Fitting a helical minibinder to the loops of NATD1

A protein surface made largely of loops offers a binder an awkward mixture of chemistry: backbone groups that can hydrogen bond, small hydrophobic patches, and flexible charged side chains that are already comfortable in water. The site on NATD1 from Rhagoletis posed this problem to a 78-residue minibinder. All structures and binding outcomes described here came from computation, and none was measured.

Target sequence: MLSRFYGLAITKIHPTMRMFCVNGSTKLHVQHSLDENQFFVDVGPLRAHLDYEKEGRRMRIVHTEVPSAIEGRGLGKFLAKEALEYAAKNDLNLKVDCEFVQHYINKYEPKYIKLMSE

Starting binder sequence: NITFEELSPKNKKLYLKKKKEAENFFAANPKVDKKMLKELKKFIKKIMSEVDPNDEDFKNFVYDMLDEMFAEHYKKVQ

Modelled complex:
């Protein structure tokens, strides 16, 4: 039961949550800022993030960036997954102008192609 | 998430060794700048090369430790 909430961070509308253990164990979480139109994961001063634009029910995924020091850990995939799940849950019309997310959908999650407008 | 107590004896020993190595790394690199970030990338790669890539729970447990230590280090040196 508690494990279902480890990935939730509380912001305005955010599906992830961060939990801190007194003994120093912390699990990274994808956070969602509606104010900044951004999904992100913070590691110290570094931020891996996915940026989007949203107008009504239309969502355009614009850019994904993972700082070099923390690349190679799947953070971009976590960001893409959360953004796509958000679009699906809210029945948004999706446009993907980010090559990383386009590749992610085509390779790993083709089910999201049906959300993309023509 | 797993806890330290749930780790195998082998993984407990490896975790503590990697934690000590990380403590030494951050002590030797007090300023968080571009040079330190390049060294951090190399250090993380080295640490994780010694972790079984198929043991996802332990791999994430070690990443969580490194990430927390980095965050605490950054907060401390502000």
């Amino acid at each position: 039961m508690l494990s279902r909430f480890y990935g939730l961070a509380i912001t305005k509308i955010h599906p992830t949550m961060r939990m801190f253990c007194v003994n120093g164990s912390t699990k990274l979480h994808v956070q969602h800022s509606l104010d900044e139109n951004q999904f992100f994961v913070d590691v110290g001063p570094l931020r891996a993030h996915l940026d989007y634009e949203k107008e009504g029910r239309r969502m355009r995924i614009v850019h994904t960036e993972v700082p070099s020091a923390i690349e190679g850990r799947g953070l971009g995939k976590f960001l893409a997954k959360e953004a796509l799940e958000y679009a699906a849950k809210n029945d948004l019309n999706l446009k993907v102008d980010c090559e990383f997310v386009q590749h992610y959908i085509n390779k790993y999650e083709p089910k999201y192609i049906k959300l993309m407008s023509e | 998430n797993i806890t330290f107590e749930e780790l195998s004896p082998k993984n407990k020993k490896l975790y503590l060794k990697k934690k000590k190595e990380a403590e030494n790394f951050f002590a030797a690199n007090p300023k968080v700048d571009k040079k330190m970030l390049k060294e951090l990338k190399k250090f993380i790669k080295k640490i994780m090369s010694e972790v079984d890539p198929n043991d996802e729970d332990f791999k994430n447990f070690v990443y969580d430790m490194l990430d927390e230590m980095f965050a605490e280090h950054y907060k401390k040196v502000q």

One part of the site was the target's V43, G44, P45 and L46, a short turn between strands, and the other was its loop from S68 to R73. From the binder's second helix, L37 rested on target L46, while K41 hydrogen bonded to target S68 and formed a salt bridge with target E71. Along the third helix, Y63 lay against target R73, D64 met target T26 and K27, and D67 touched target V43 while pairing with R73. The binder's F70 and Y74 both sat against target P45.

The first design, A71Q, was predicted to be very harmful relative to the starting binder, which was the initial running best. The alanine, on the third helix, had only grazed target G44, and the glutamine variant could not be placed reliably on the target. A long polar side chain may have been hard to accommodate so near the turn.

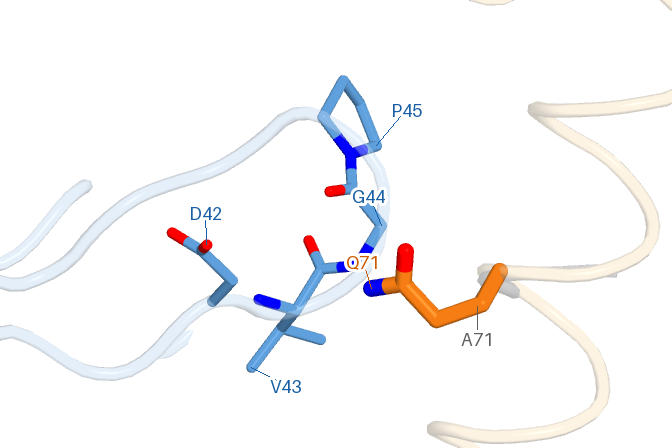
A71Q overlaid on the earlier pose near target V43, G44 and P45, with the old side chain gray, the new one orange and target residues blue. Only one of the repeated predictions is pictured each time, with dashes for its possible hydrogen bonds; only those that persist from model to model count as bonds in the text.

With D67N, also on the third helix, predicted affinity fell sharply, and no dependable binding arrangement emerged. Asparagine keeps roughly the shape of aspartate but lacks the charge that had paired with target R73. The likely cost was giving up that salt bridge with nothing to replace it.

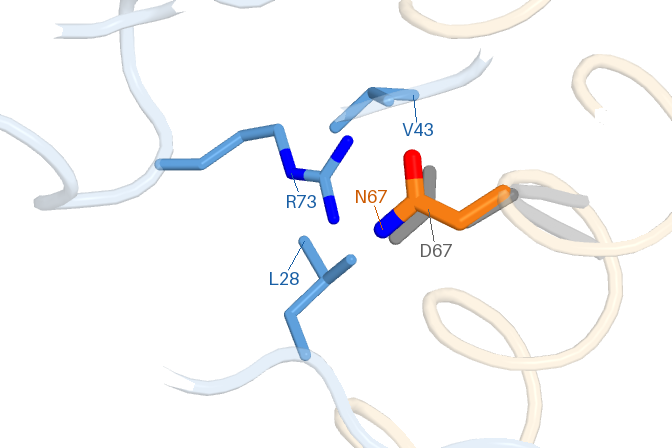
D67N overlaid on the earlier pose beside target L28, V43 and R73.

The pair I44S/D67E was predicted to be harmless, though no improvement, and was not kept. On the binder's second helix, I44 had just brushed target A69, and serine made no lasting contact. Glutamate at 67 preserved the salt bridge to target R73 and lay against both that residue and V43. The binder also gained a D64 salt bridge to R73 and a Y63 hydrogen bond to the backbone of target G72, while its K41 lost the bond to target S68. In this combination either acid seemed to serve at 67.

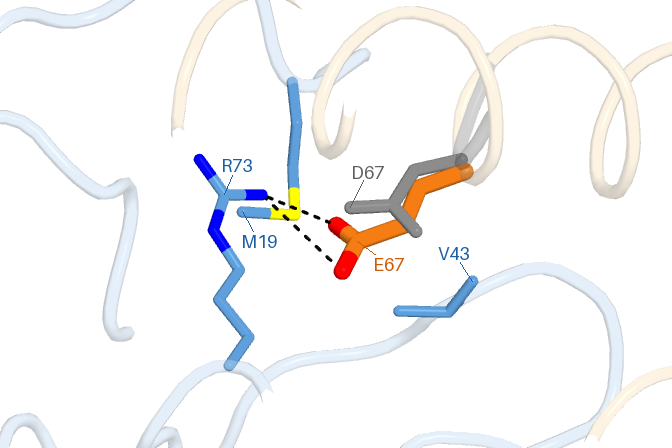
D67E near target M19, V43 and R73, with the old binder overlaid on the new pose.

N1Y, at the binder's amino terminus, was expected to reduce affinity greatly. The asparagine had no regular partner, whereas tyrosine leaned against target R18 and K27. Those added contacts did not explain the loss, but they showed that touching more of the target need not improve a design.

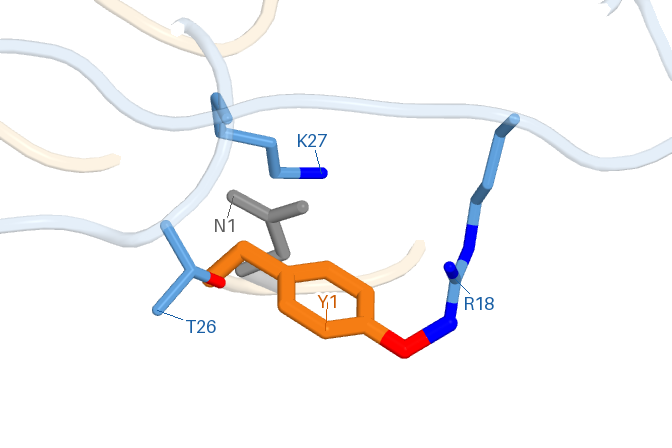
N1Y near target R18, T26 and K27, with the old binder overlaid on the new pose.

Predicted affinity dropped steeply for L37V/E68D, which yielded no trustworthy complex. The binder's L37 had reached target L46 from the second helix, while its E68, on the third, had no consistent contact. Valine might have fallen short of L46, and both new residues favor helices less than those they replaced. Their effects could not be separated.

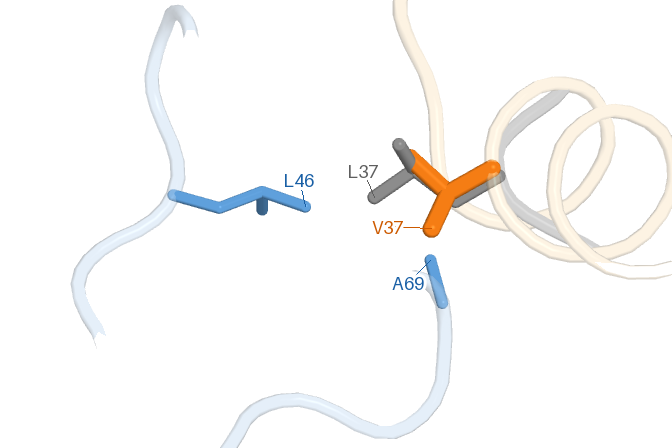
L37V overlaid on the earlier pose near target L46 and A69.

E68L on its own was predicted to be strongly harmful, again leaving the binder without a well-defined placement. Since the glutamate had held no persistent partner, the contacts gave no explanation. Losing a negative charge near the target's basic residues was one possibility, but only a tentative one.

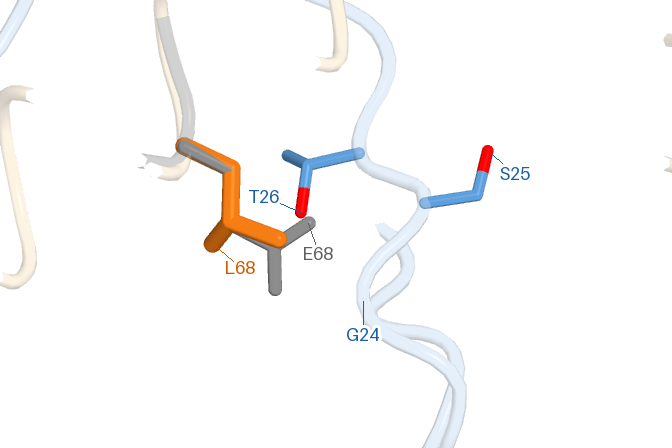
E68L overlaid on the earlier pose near target G24, S25 and T26.

F70L/A71T, replacing neighbors on the third helix, was expected to enhance affinity and became the running best. Phenylalanine had covered target P45 and L46, whereas leucine settled against V43 and P45. Threonine turned alanine's glancing contact with target G44 into a hydrogen bond to its backbone. Glycine leaves its backbone accessible, so a short hydroxyl-bearing side chain is a natural partner. The binder's V32 also gained contact with target P45, and its Y74 with G44, although the bond from K41 to target S68 disappeared. A closer fit around the turn probably explained the gain, but neither replacement could be credited alone.

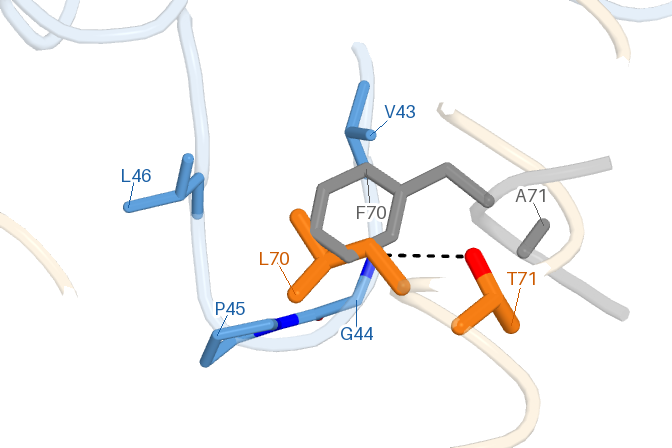
F70L/A71T beside target V43, G44, P45 and L46.

When D67F was added to that design, predicted affinity rose markedly, and the variant took over as the running best. The aspartate had touched target L28 and V43 and formed its salt bridge with R73. Phenylalanine instead lay against target V43, I70 and R73, linking the two parts of the site. An aromatic ring can cover aliphatic side chains and also lie along an arginine, which may be why it more than repaid the lost charge where asparagine had not.

The binder repositioned as well. Its L37 reached target P45, its N60 met R73, and its K41 regained the hydrogen bond to target S68. Meanwhile D64 lost its contact with target K27, and the binder's E68 gave up a salt bridge it had by then formed with that lysine.

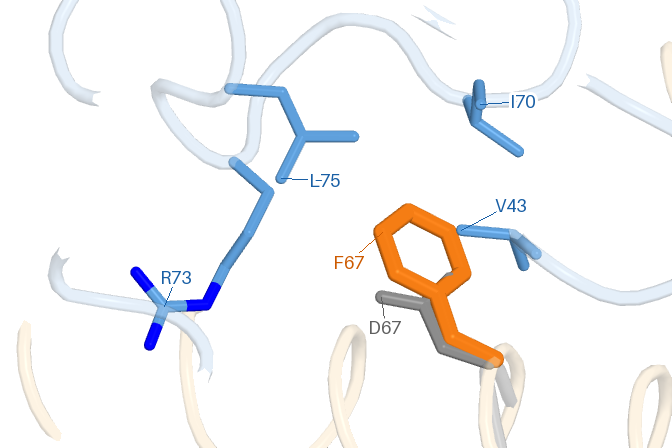
D67F near target V43, I70, R73 and L75, with the old binder overlaid on the new pose.

F67M/L70F was expected to reduce affinity severely against the running best and was discarded. Methionine still touched target V43 and I70 but no longer R73, and the restored phenylalanine at 70 spread across V43, P45 and L46. As the binder moved, Y63 gained a hydrogen bond to the backbone of target I70, but L37 left P45 and K41 lost its bond to target S68. Losing the ring beside R73 was a plausible cause, though extra bulk at 70 could have contributed.

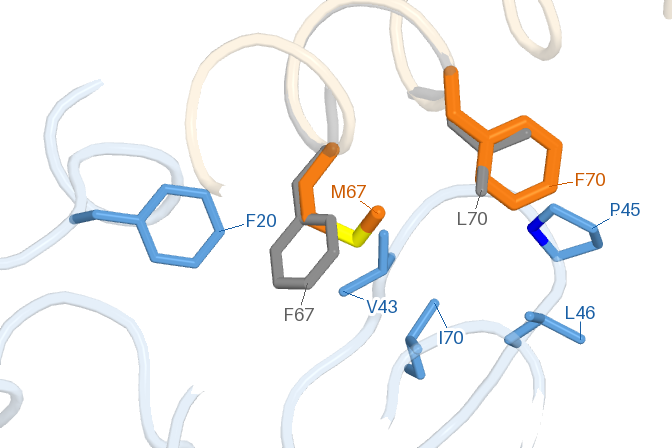
F67M/L70F near target F20, V43, P45, L46 and I70, with the old binder overlaid on the new pose.

For K59R/T71F, both on the third helix, predicted affinity fell, and the running best stood. Lysine 59 had scarcely reached target G72, and in a shifted arrangement arginine hydrogen bonded to its backbone. Phenylalanine at 71, lacking a hydroxyl, gave up threonine's bond to target G44 and only skimmed that residue. The exchange suggested that the bond to G44 was the more valuable, although the replacements were not tested apart.

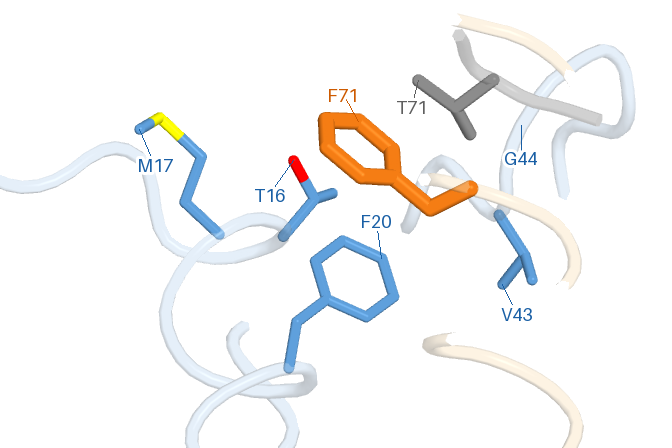
T71F near target T16, M17, F20, V43 and G44.

F61L left predicted affinity essentially unchanged and was not carried forward. Neither side chain at this third-helix position engaged the target consistently. The binder's placement moved, but one hydrophobic residue could apparently stand in for another here.

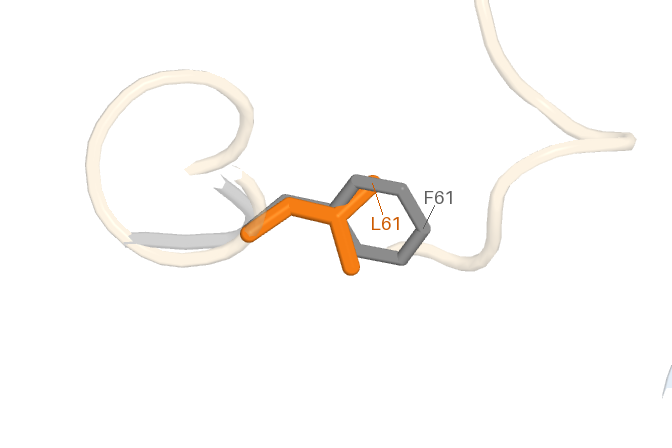
F61L with the old binder overlaid on the new pose and no target residue near enough to be drawn.

N1Q/F67I was predicted to be highly harmful. The binder's terminal residue merely traded a faint contact with target N23 for one with G24. Isoleucine at 67 touched target L28 and V43, losing phenylalanine's contacts with target I70 and R73, while Y63 bonded to the I70 backbone in the altered complex. As with methionine, a nonaromatic hydrophobe had let go of R73, suggesting that hydrophobicity alone was insufficient. Still, the terminus had proved sensitive before and could not be excused.

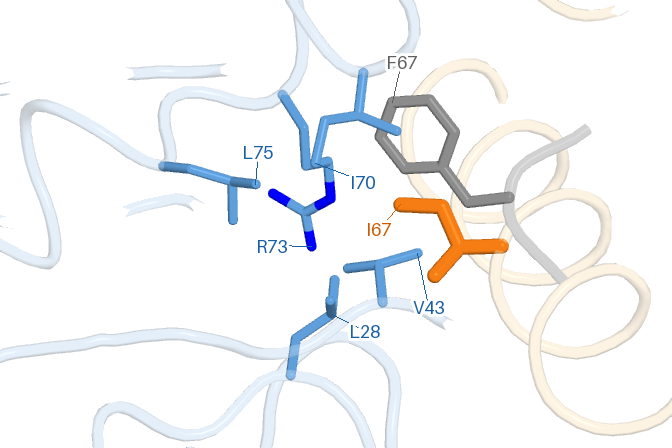
F67I near target L28, V43, I70, R73 and L75.

N60D/E68Y, along the third helix, was expected to have little effect on affinity and was set aside. Aspartate kept asparagine's contact with target R73 and added a salt bridge. Tyrosine replaced glutamate's marginal contact with target R18 by resting on F20 and T26, and the binder shifted. The new interactions may have been too exposed to pay, or may have offset each other's effects. Unlike E68L in the starting binder, this design tolerated losing the glutamate, so charge at 68 was no general requirement.

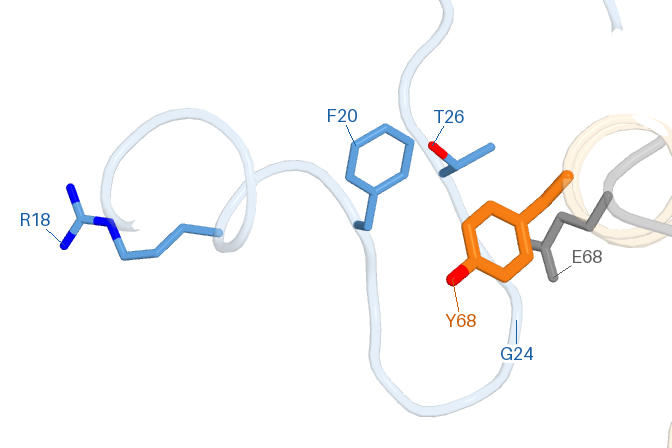
E68Y near target R18, F20, G24 and T26.

Predicted affinity held about level with N60G/Y74F, which was not adopted. Glycine at 60 all but lost contact with target R73, while phenylalanine at 74 kept tyrosine's contacts with target G44 and P45. The binder moved and its K41 again lost the bond to target S68. Aromatic rings sit well against proline, and the ring at 74 seemed to matter more than its hydroxyl.

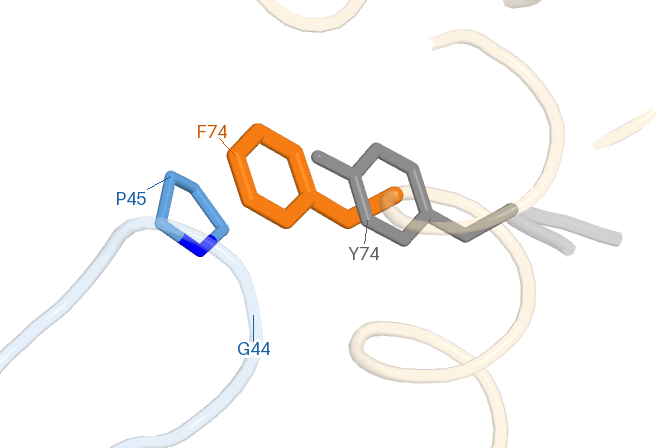
Y74F beside target G44 and P45.

Y63M/T71V brought a large fall in predicted affinity, and no credible complex was obtained. The binder's Y63 had lain along target G72 and R73, and its T71 had bonded to the G44 backbone. Methionine removed the flat ring, while valine kept threonine's shape without its hydroxyl. Both parts of the site probably lost support, in proportions that remained unknown.

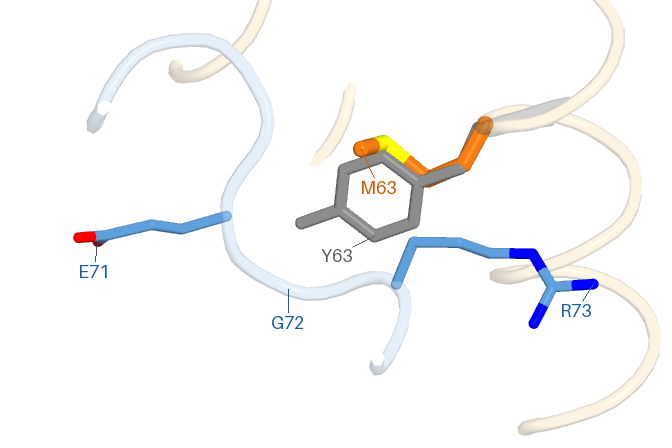
Y63M overlaid on the earlier pose near target E71, G72 and R73.

N60H was predicted to be harmless but offered no advantage over the running best. Histidine lay against target R73 as asparagine had, with some movement of the binder. Together with the aspartate and glycine variants, it suggested that this position asked little of its side chain.

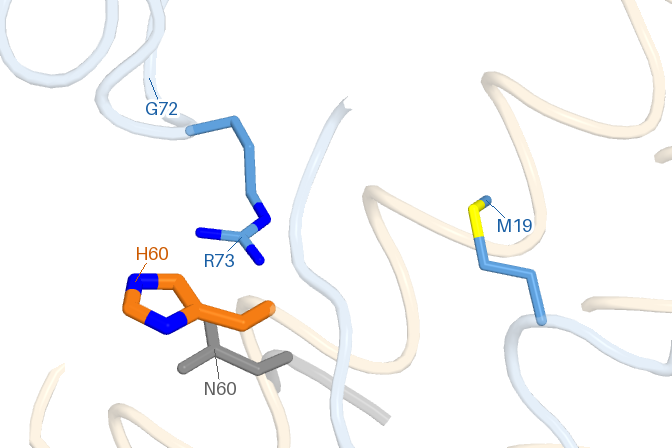
N60H near target M19, G72 and R73.

The best design overall carried D67F/F70L/A71T. Its predicted affinity was far above that of the starting binder, and its interface was modelled with confidence.

Final binder sequence: NITFEELSPKNKKLYLKKKKEAENFFAANPKVDKKMLKELKKFIKKIMSEVDPNDEDFKNFVYDMLFEMLTEHYKKVQ

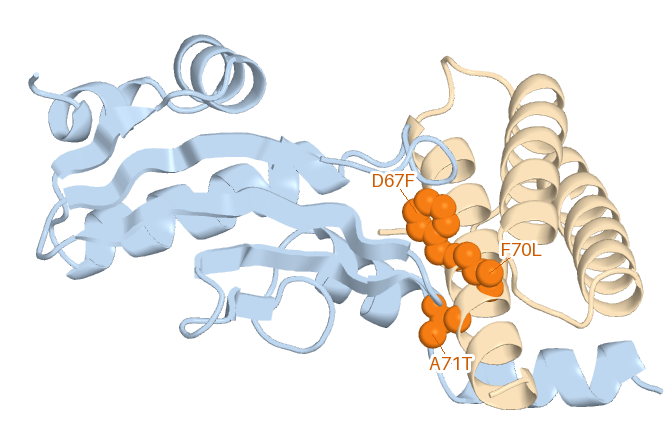
The whole final complex, with the target pale blue, the binder pale orange and the side chains that differ from the start as orange spheres.

The predictions favored a binder whose third helix joined the two parts of the site, above all through phenylalanine at 67 against target V43, I70 and R73. At the target's turn they favored leucine at binder position 70 together with threonine at 71, bonded to the G44 backbone, and an aromatic ring at 74 against P45. The binder's V32 and L37 completed that hydrophobic cover. At the other loop, its Y63 lay along G72 and R73, D64 supplied a salt bridge to R73, and K41 met target S68, although that hydrogen bond came and went without tracking the outcome. Binder positions 60 and 61 tolerated the replacements tried.

The predictions argued against asparagine at binder position 67 and, less cleanly because other replacements accompanied them, against methionine or isoleucine there. They also disfavored designs with glutamine, phenylalanine or valine at 71, or that gave up L37 or Y63, and they urged caution at positions 1 and 68. Extra contacts around the edge of the site brought no predicted gain.